Target, an archaeal ArsR family transcriptional regulator: MKEWIWYQYPWTRLEDTTQFIQKMLSDEGKKKKEWSIEEIIEKFKEWYGIDVGKNYYEMAMDLLEKEGFIVKEVHNGKTMYRIKG

Starting design, a 94-residue minibinder: SRNEHRRIVKKIAKKVAKRMKLKVSIDKATDTAISLAEAALGGKPLTSKIYKRAVKRLGVAKDQEKDVVILLKPLVFTYIALANGNEHLIAALH

The site was largely helical, with target Phe20, Trp47 and Tyr48 lying among charged residues such as Asp16, Lys23 and Glu46, beside a loop running from Gly49 to Val52. The binder met it with helices 1 and 4 and a C-terminal loop. All structures and binding outcomes here were computed, not measured. Each trial altered the reference, meaning the best binder so far.

Trial 1 was Met20Leu/Ile80Thr/Ala92Leu. Met20 had packed against target Lys23, Ile80 against Ile5, and the Ala92 backbone had hydrogen-bonded to Gly49. The variant came out ahead in the prediction and became the reference. Leu20 added target Trp47, Leu92 kept the backbone bond, and Thr80 made no lasting contact. Binder Lys15 gained a hydrogen bond to the target's Glu46 backbone, while Pro74 lost Tyr48. No single substitution could be credited.

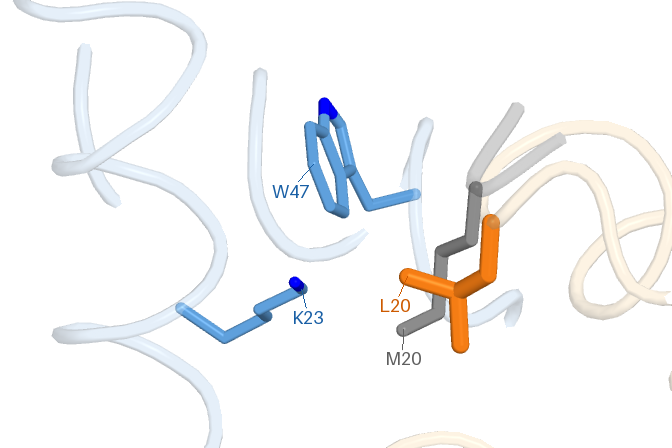
Met20Leu by target Lys23 and Trp47, with the old side chain gray, the new one orange and target residues blue. Each close-up shows one of several predicted models, with close polar atoms joined by dashes; the description keeps to bonds found in a majority of the models.

Trial 2, Val16Asn/Arg19Val/Leu89Phe, changed a valine resting on target Tyr48, an arginine paired with Glu28 and Glu46, and a leucine backbone-bonded to Asp51. It was predicted to bind far worse. No reliable pose emerged, though removing salt bridges and putting a polar group against a ring were both plausible costs.

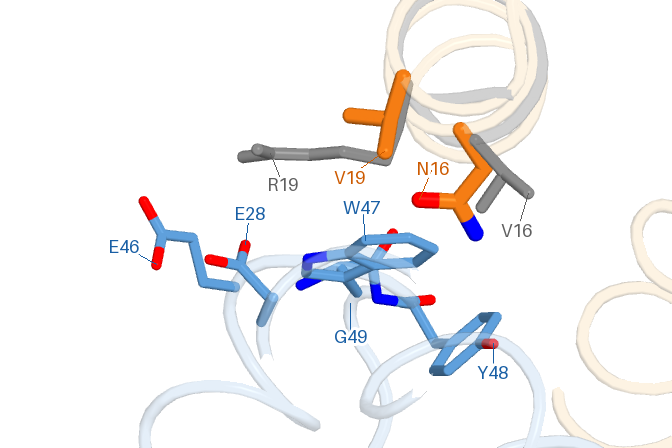
Arg19Val and Val16Asn laid onto the earlier pose, near target Glu46, Trp47 and Tyr48.

In trial 3, Ala33Gly altered a helix 2 residue with no stable target contact. The prediction put it ahead, and it was carried forward. Gly33 made no contact either, although binder Ile12 now touched target Gly49. Any effect was presumably indirect.

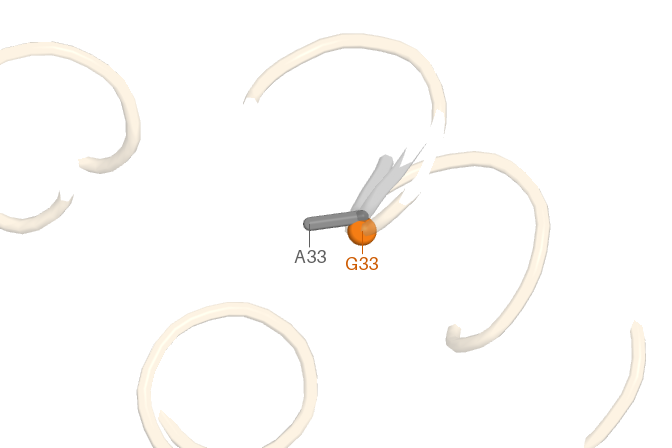
Ala33Gly, with no target residue close enough to draw.

Trial 4, Phe77Leu, replaced a helix 4 ring lying against target Arg13, Ile50 and Val52. It came out far behind in the prediction. Leucine kept Ile50 and found Trp6 but lost Arg13 and Val52, suggesting that the broad ring filled this space better.

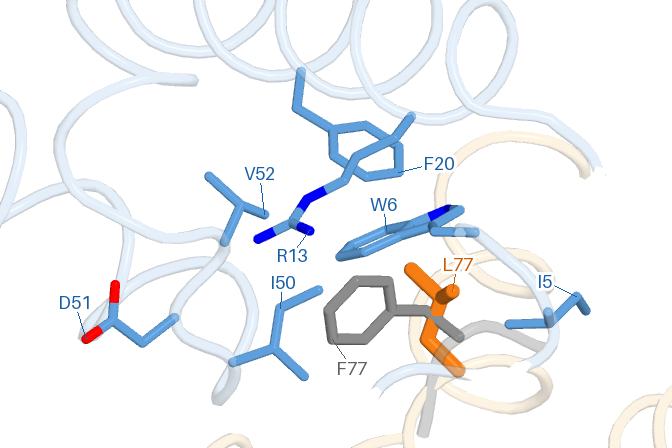
Phe77Leu among target Trp6, Arg13, Ile50 and Val52.

Trial 5 made Leu41Met in helix 2, where leucine only grazed target Tyr9. Predicted binding was essentially unchanged. Methionine brushed Trp4 instead, as seemed fitting for a peripheral position.

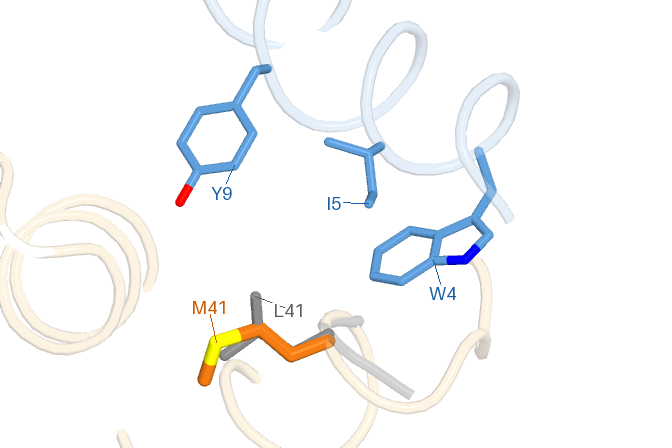
Leu41Met near target Trp4, Ile5 and Tyr9.

Leu20Phe, in trial 6, enlarged the helix 1 residue touching target Lys23 and Trp47. The variant was predicted to bind much worse. The ring kept both partners and added Tyr48, but binder Arg19 lost its salt bridge to target Glu28. A bulky, rigid group may have disturbed the neighboring fit.

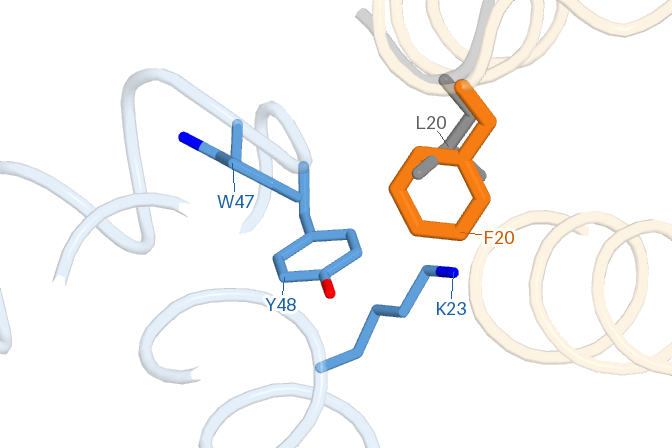
Leu20Phe beside target Lys23, Trp47 and Tyr48.

Trial 7, Phe77Tyr, added a hydroxyl to the ring contacting target Arg13, Ile50 and Val52. It fell behind in the prediction. Tyrosine hydrogen-bonded to Asp16 and packed against Trp6, Phe20 and Ile50, but left Arg13 and Val52, as leucine had. The new bond apparently did not repay that rearrangement.

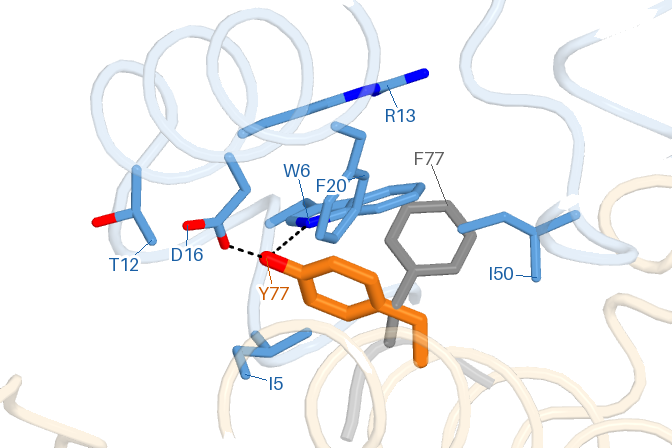
Phe77Tyr among target Trp6, Arg13, Asp16, Phe20 and Ile50.

Trial 8, Leu20Met, restored the original residue where leucine touched target Lys23 and Trp47. The two came out level in the prediction, and Leu20 stayed. Methionine made the same contacts, so either nonaromatic chain seemed to fit, and leucine alone probably did not explain trial 1.

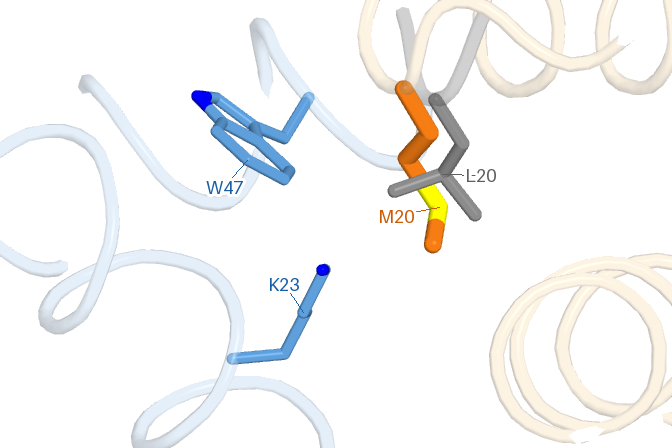
Leu20Met against target Lys23 and Trp47.

Trial 9 combined Val16Ile/His88Val/Leu89Ile. Val16 had rested on target Tyr48, His88 had skimmed Asp51, and Leu89 had bonded to the Asp51 backbone. The combination was predicted to bind far worse. Both isoleucines kept their predecessors' contacts, but Val88 had no stable partner, the pose shifted, and binder Ile12 left target Gly49. The responsible substitution remained unclear.

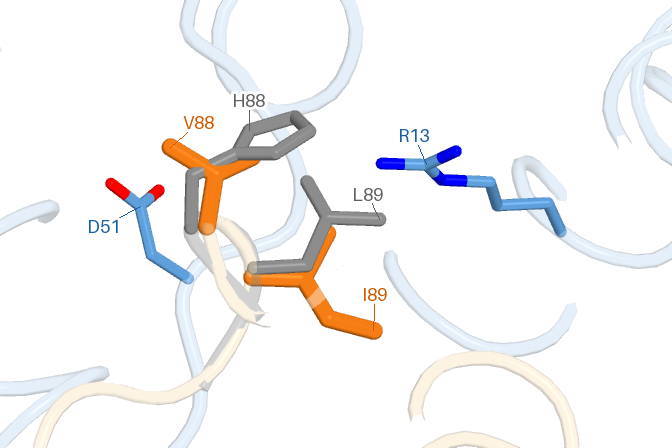
Leu89Ile and His88Val near target Arg13 and Asp51.

In trial 10, Leu89Gln put a polar side chain on the loop residue backbone-bonded to target Asp51. The prediction scarcely moved. The bond survived, consistent with a contact that needed no particular side chain.

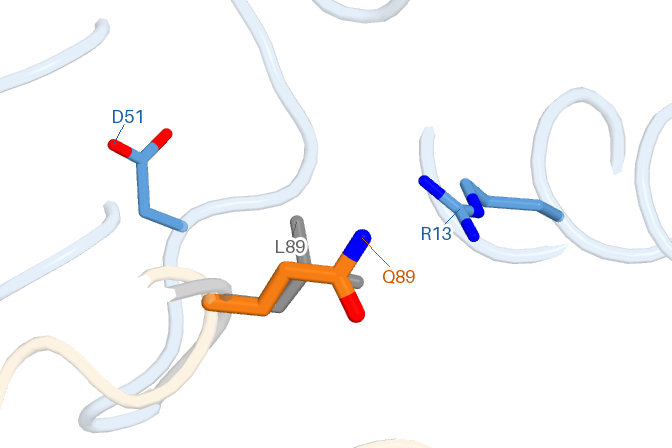
Leu89Gln near target Arg13 and Asp51.

Trial 11 was Pro74Val, at a helix 4 proline touching target Phe20. It was predicted to bind better and became the reference. Valine reached Phe20, Tyr48 and Ile50, probably filling this hydrophobic patch more completely. Replacing proline also restored a backbone NH, which may have steadied the helix.

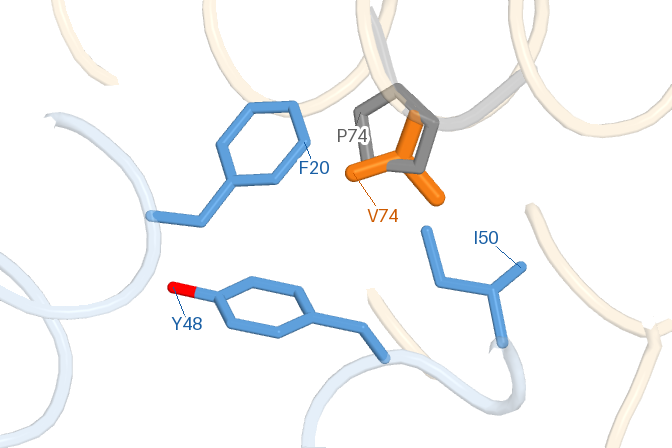
Pro74Val against target Phe20, Tyr48 and Ile50.

Trial 12, Val74Trp, placed a much larger residue where valine met target Phe20, Tyr48 and Ile50. The prediction left it far behind. Tryptophan additionally reached Trp6, Phe44 and Val52, but the pose shifted, and binder Leu20, Ile70 and Lys73 lost packing against target Trp47, Lys23 and Asp16, respectively. The ring seemed too big to fit without displacing the binder.

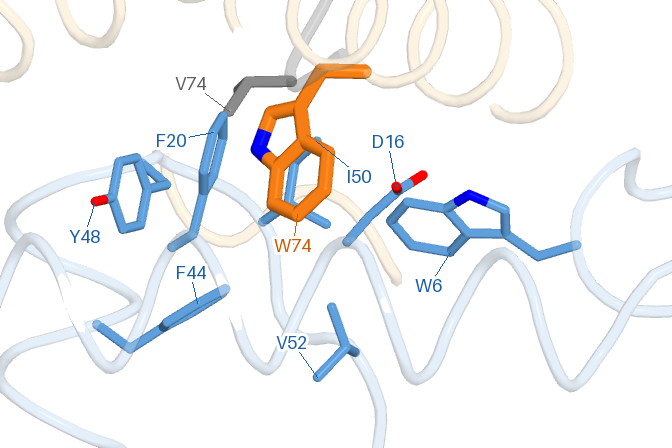
Val74Trp among target Trp6, Phe20, Phe44, Tyr48, Ile50 and Val52.

Leu89Tyr, in trial 13, changed the residue whose backbone held target Asp51. It tied with the reference in the prediction and was not kept. Tyrosine retained that bond, packed against Arg13 and Val52, and hydrogen-bonded to Arg13. The contacts did not explain why these additions brought no gain.

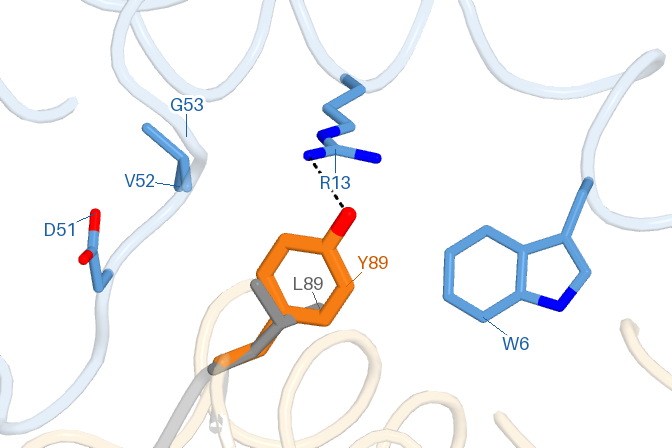
Leu89Tyr beside target Arg13, Asp51 and Val52.

Trial 14 was Asp67Tyr/Lys73Glu/Leu89Met. Asp67 had paired with target Lys23, Lys73 had paired with Asp16 and hydrogen-bonded to Gln19, and Leu89 had held the Asp51 backbone. Predicted binding was far worse, and the complex could not be placed with confidence. Removing the salt bridges and setting an acid opposite target Asp16 were likely causes, though neither was tested alone.

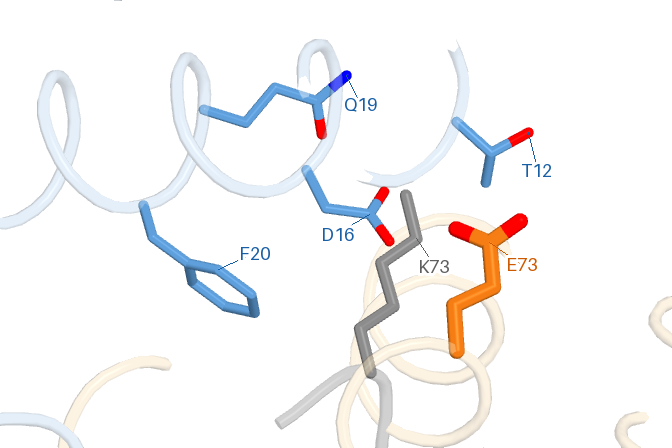
Lys73Glu near target Asp16, Gln19 and Phe20.

Trial 15, Ala91Glu, added charge to a loop residue that touched target Lys45 and Ile50 and was backbone-bonded to Gly49. It was predicted to bind about as well, and alanine stayed. Glutamate preserved those contacts and formed a salt bridge with Lys45, but its closeness to acidic Asp51 may have cancelled the benefit.

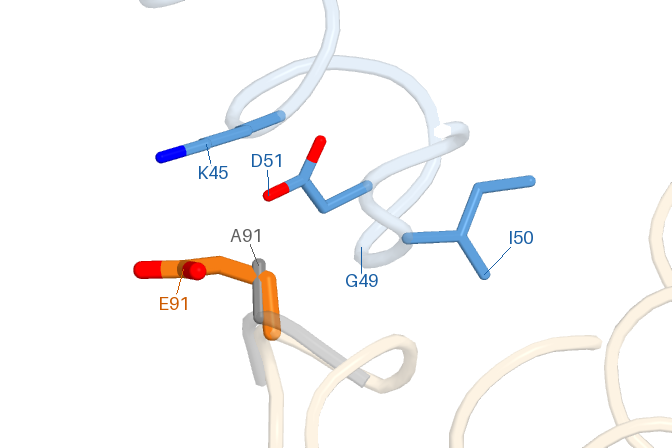
Ala91Glu near target Lys45, Gly49, Ile50 and Asp51.

Trial 16 made Leu20Tyr/Val74Met/Phe77Ser. Leu20 had touched target Lys23 and Trp47, Val74 the patch around Phe20, and Phe77 Arg13, Ile50 and Val52. This variant trailed far behind in the prediction and yielded no trustworthy pose. That agreed with the earlier costs of a ring at 20 and a smaller residue at 77, while leaving Met74 unjudged.

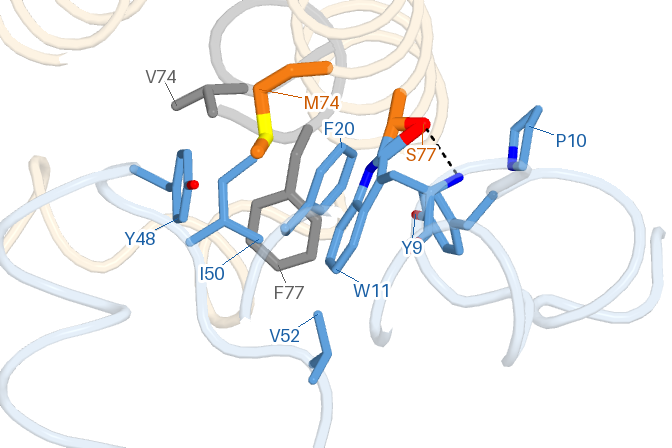
Phe77Ser and Val74Met near target Phe20, Tyr48, Ile50 and Val52.

Trial 17, Asp67Tyr/Leu89Ala/Ala91Gly, changed the partner of target Lys23, the residue bonded to Asp51, and the alanine against Lys45 and Ile50. It was predicted to bind worse. Tyr67 touched Lys23 without a salt bridge, and Ala89 kept its bond and met Trp4. Gly91 lost its packing, and binder Leu92 lost its bond to target Gly49. Both the missing charge and a looser loop could have contributed.

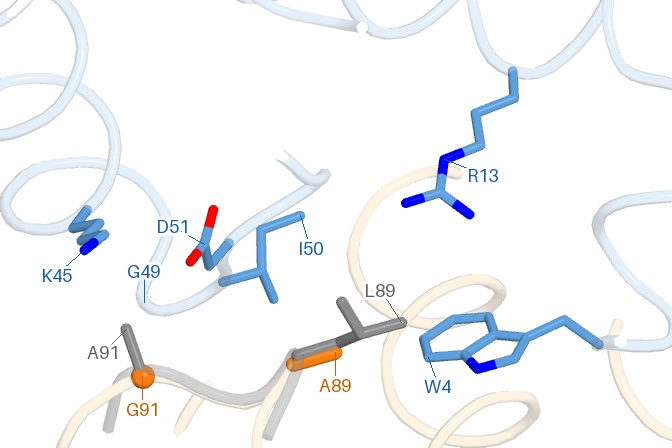
Ala91Gly and Leu89Ala near target Trp4, Lys45, Gly49, Ile50 and Asp51.

Trial 18 was Arg19Ile/Leu89Arg/Ile90Glu. Arg19 had paired with target Glu46 and lain on Trp47, Leu89 had bonded to Asp51, and Ile90 had lightly touched Gly49 and Ile50. The variant came out behind in the prediction. Ile19 kept only Trp47, neither new loop residue held the target, and binder Ala91 lost its contacts. The lost salt bridge and the loop's weakened grip were both plausible reasons.

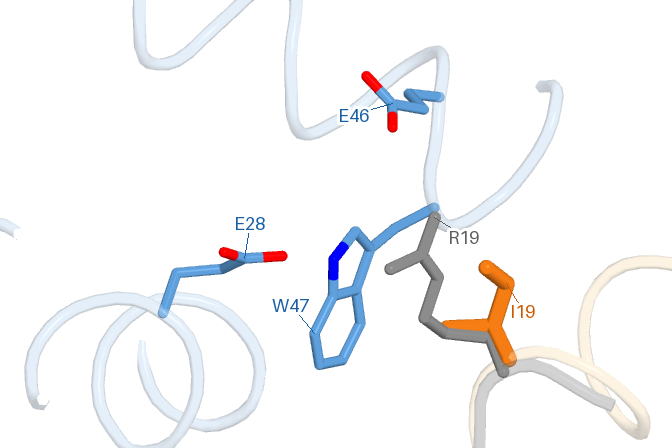
Arg19Ile near target Glu28, Glu46 and Trp47.

The best design overall was that of trial 11, carrying Met20Leu/Ala33Gly/Pro74Val/Ile80Thr/Ala92Leu. It was predicted to bind far better than the start, with a confidently modelled interface.

Final design: SRNEHRRIVKKIAKKVAKRLKLKVSIDKATDTGISLAEAALGGKPLTSKIYKRAVKRLGVAKDQEKDVVILLKVLVFTYTALANGNEHLIALLH

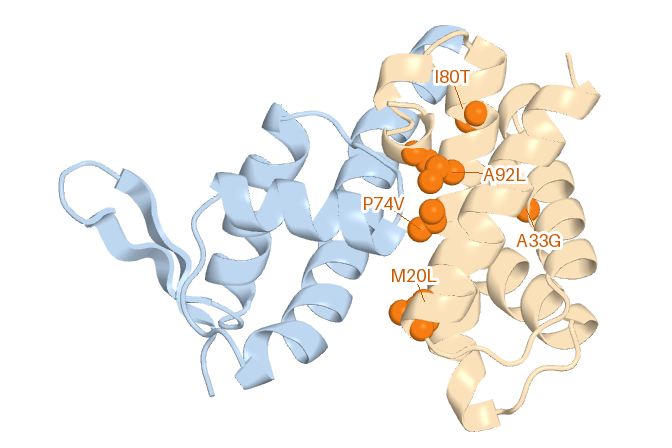
The final complex, with the target pale blue, the binder pale orange and side chains differing from the start as orange spheres.

The predictions favored closely fitted hydrophobic side chains on the binder: valine at 74 against target Phe20, Tyr48 and Ile50, phenylalanine at 77 against Arg13, Ile50 and Val52, and leucine or methionine at 20 against Lys23 and Trp47. Binder Val16 and Ile70 completed this packing, and glycine was preferred at 33 for reasons the contacts left open. Around that core, the predictions favored keeping binder Arg19, Asp67 and Lys73 opposite target Glu46, Lys23 and Asp16, although these were only changed in combinations. The binder's loop at 89, 91 and 92 held target Asp51 and Gly49 through its backbone, and accepted glutamine or tyrosine at 89 and glutamate at 91. The changes to avoid were bulky rings at 20 or 74, leucine or tyrosine at 77, and combinations that broke the salt bridges or loosened the loop.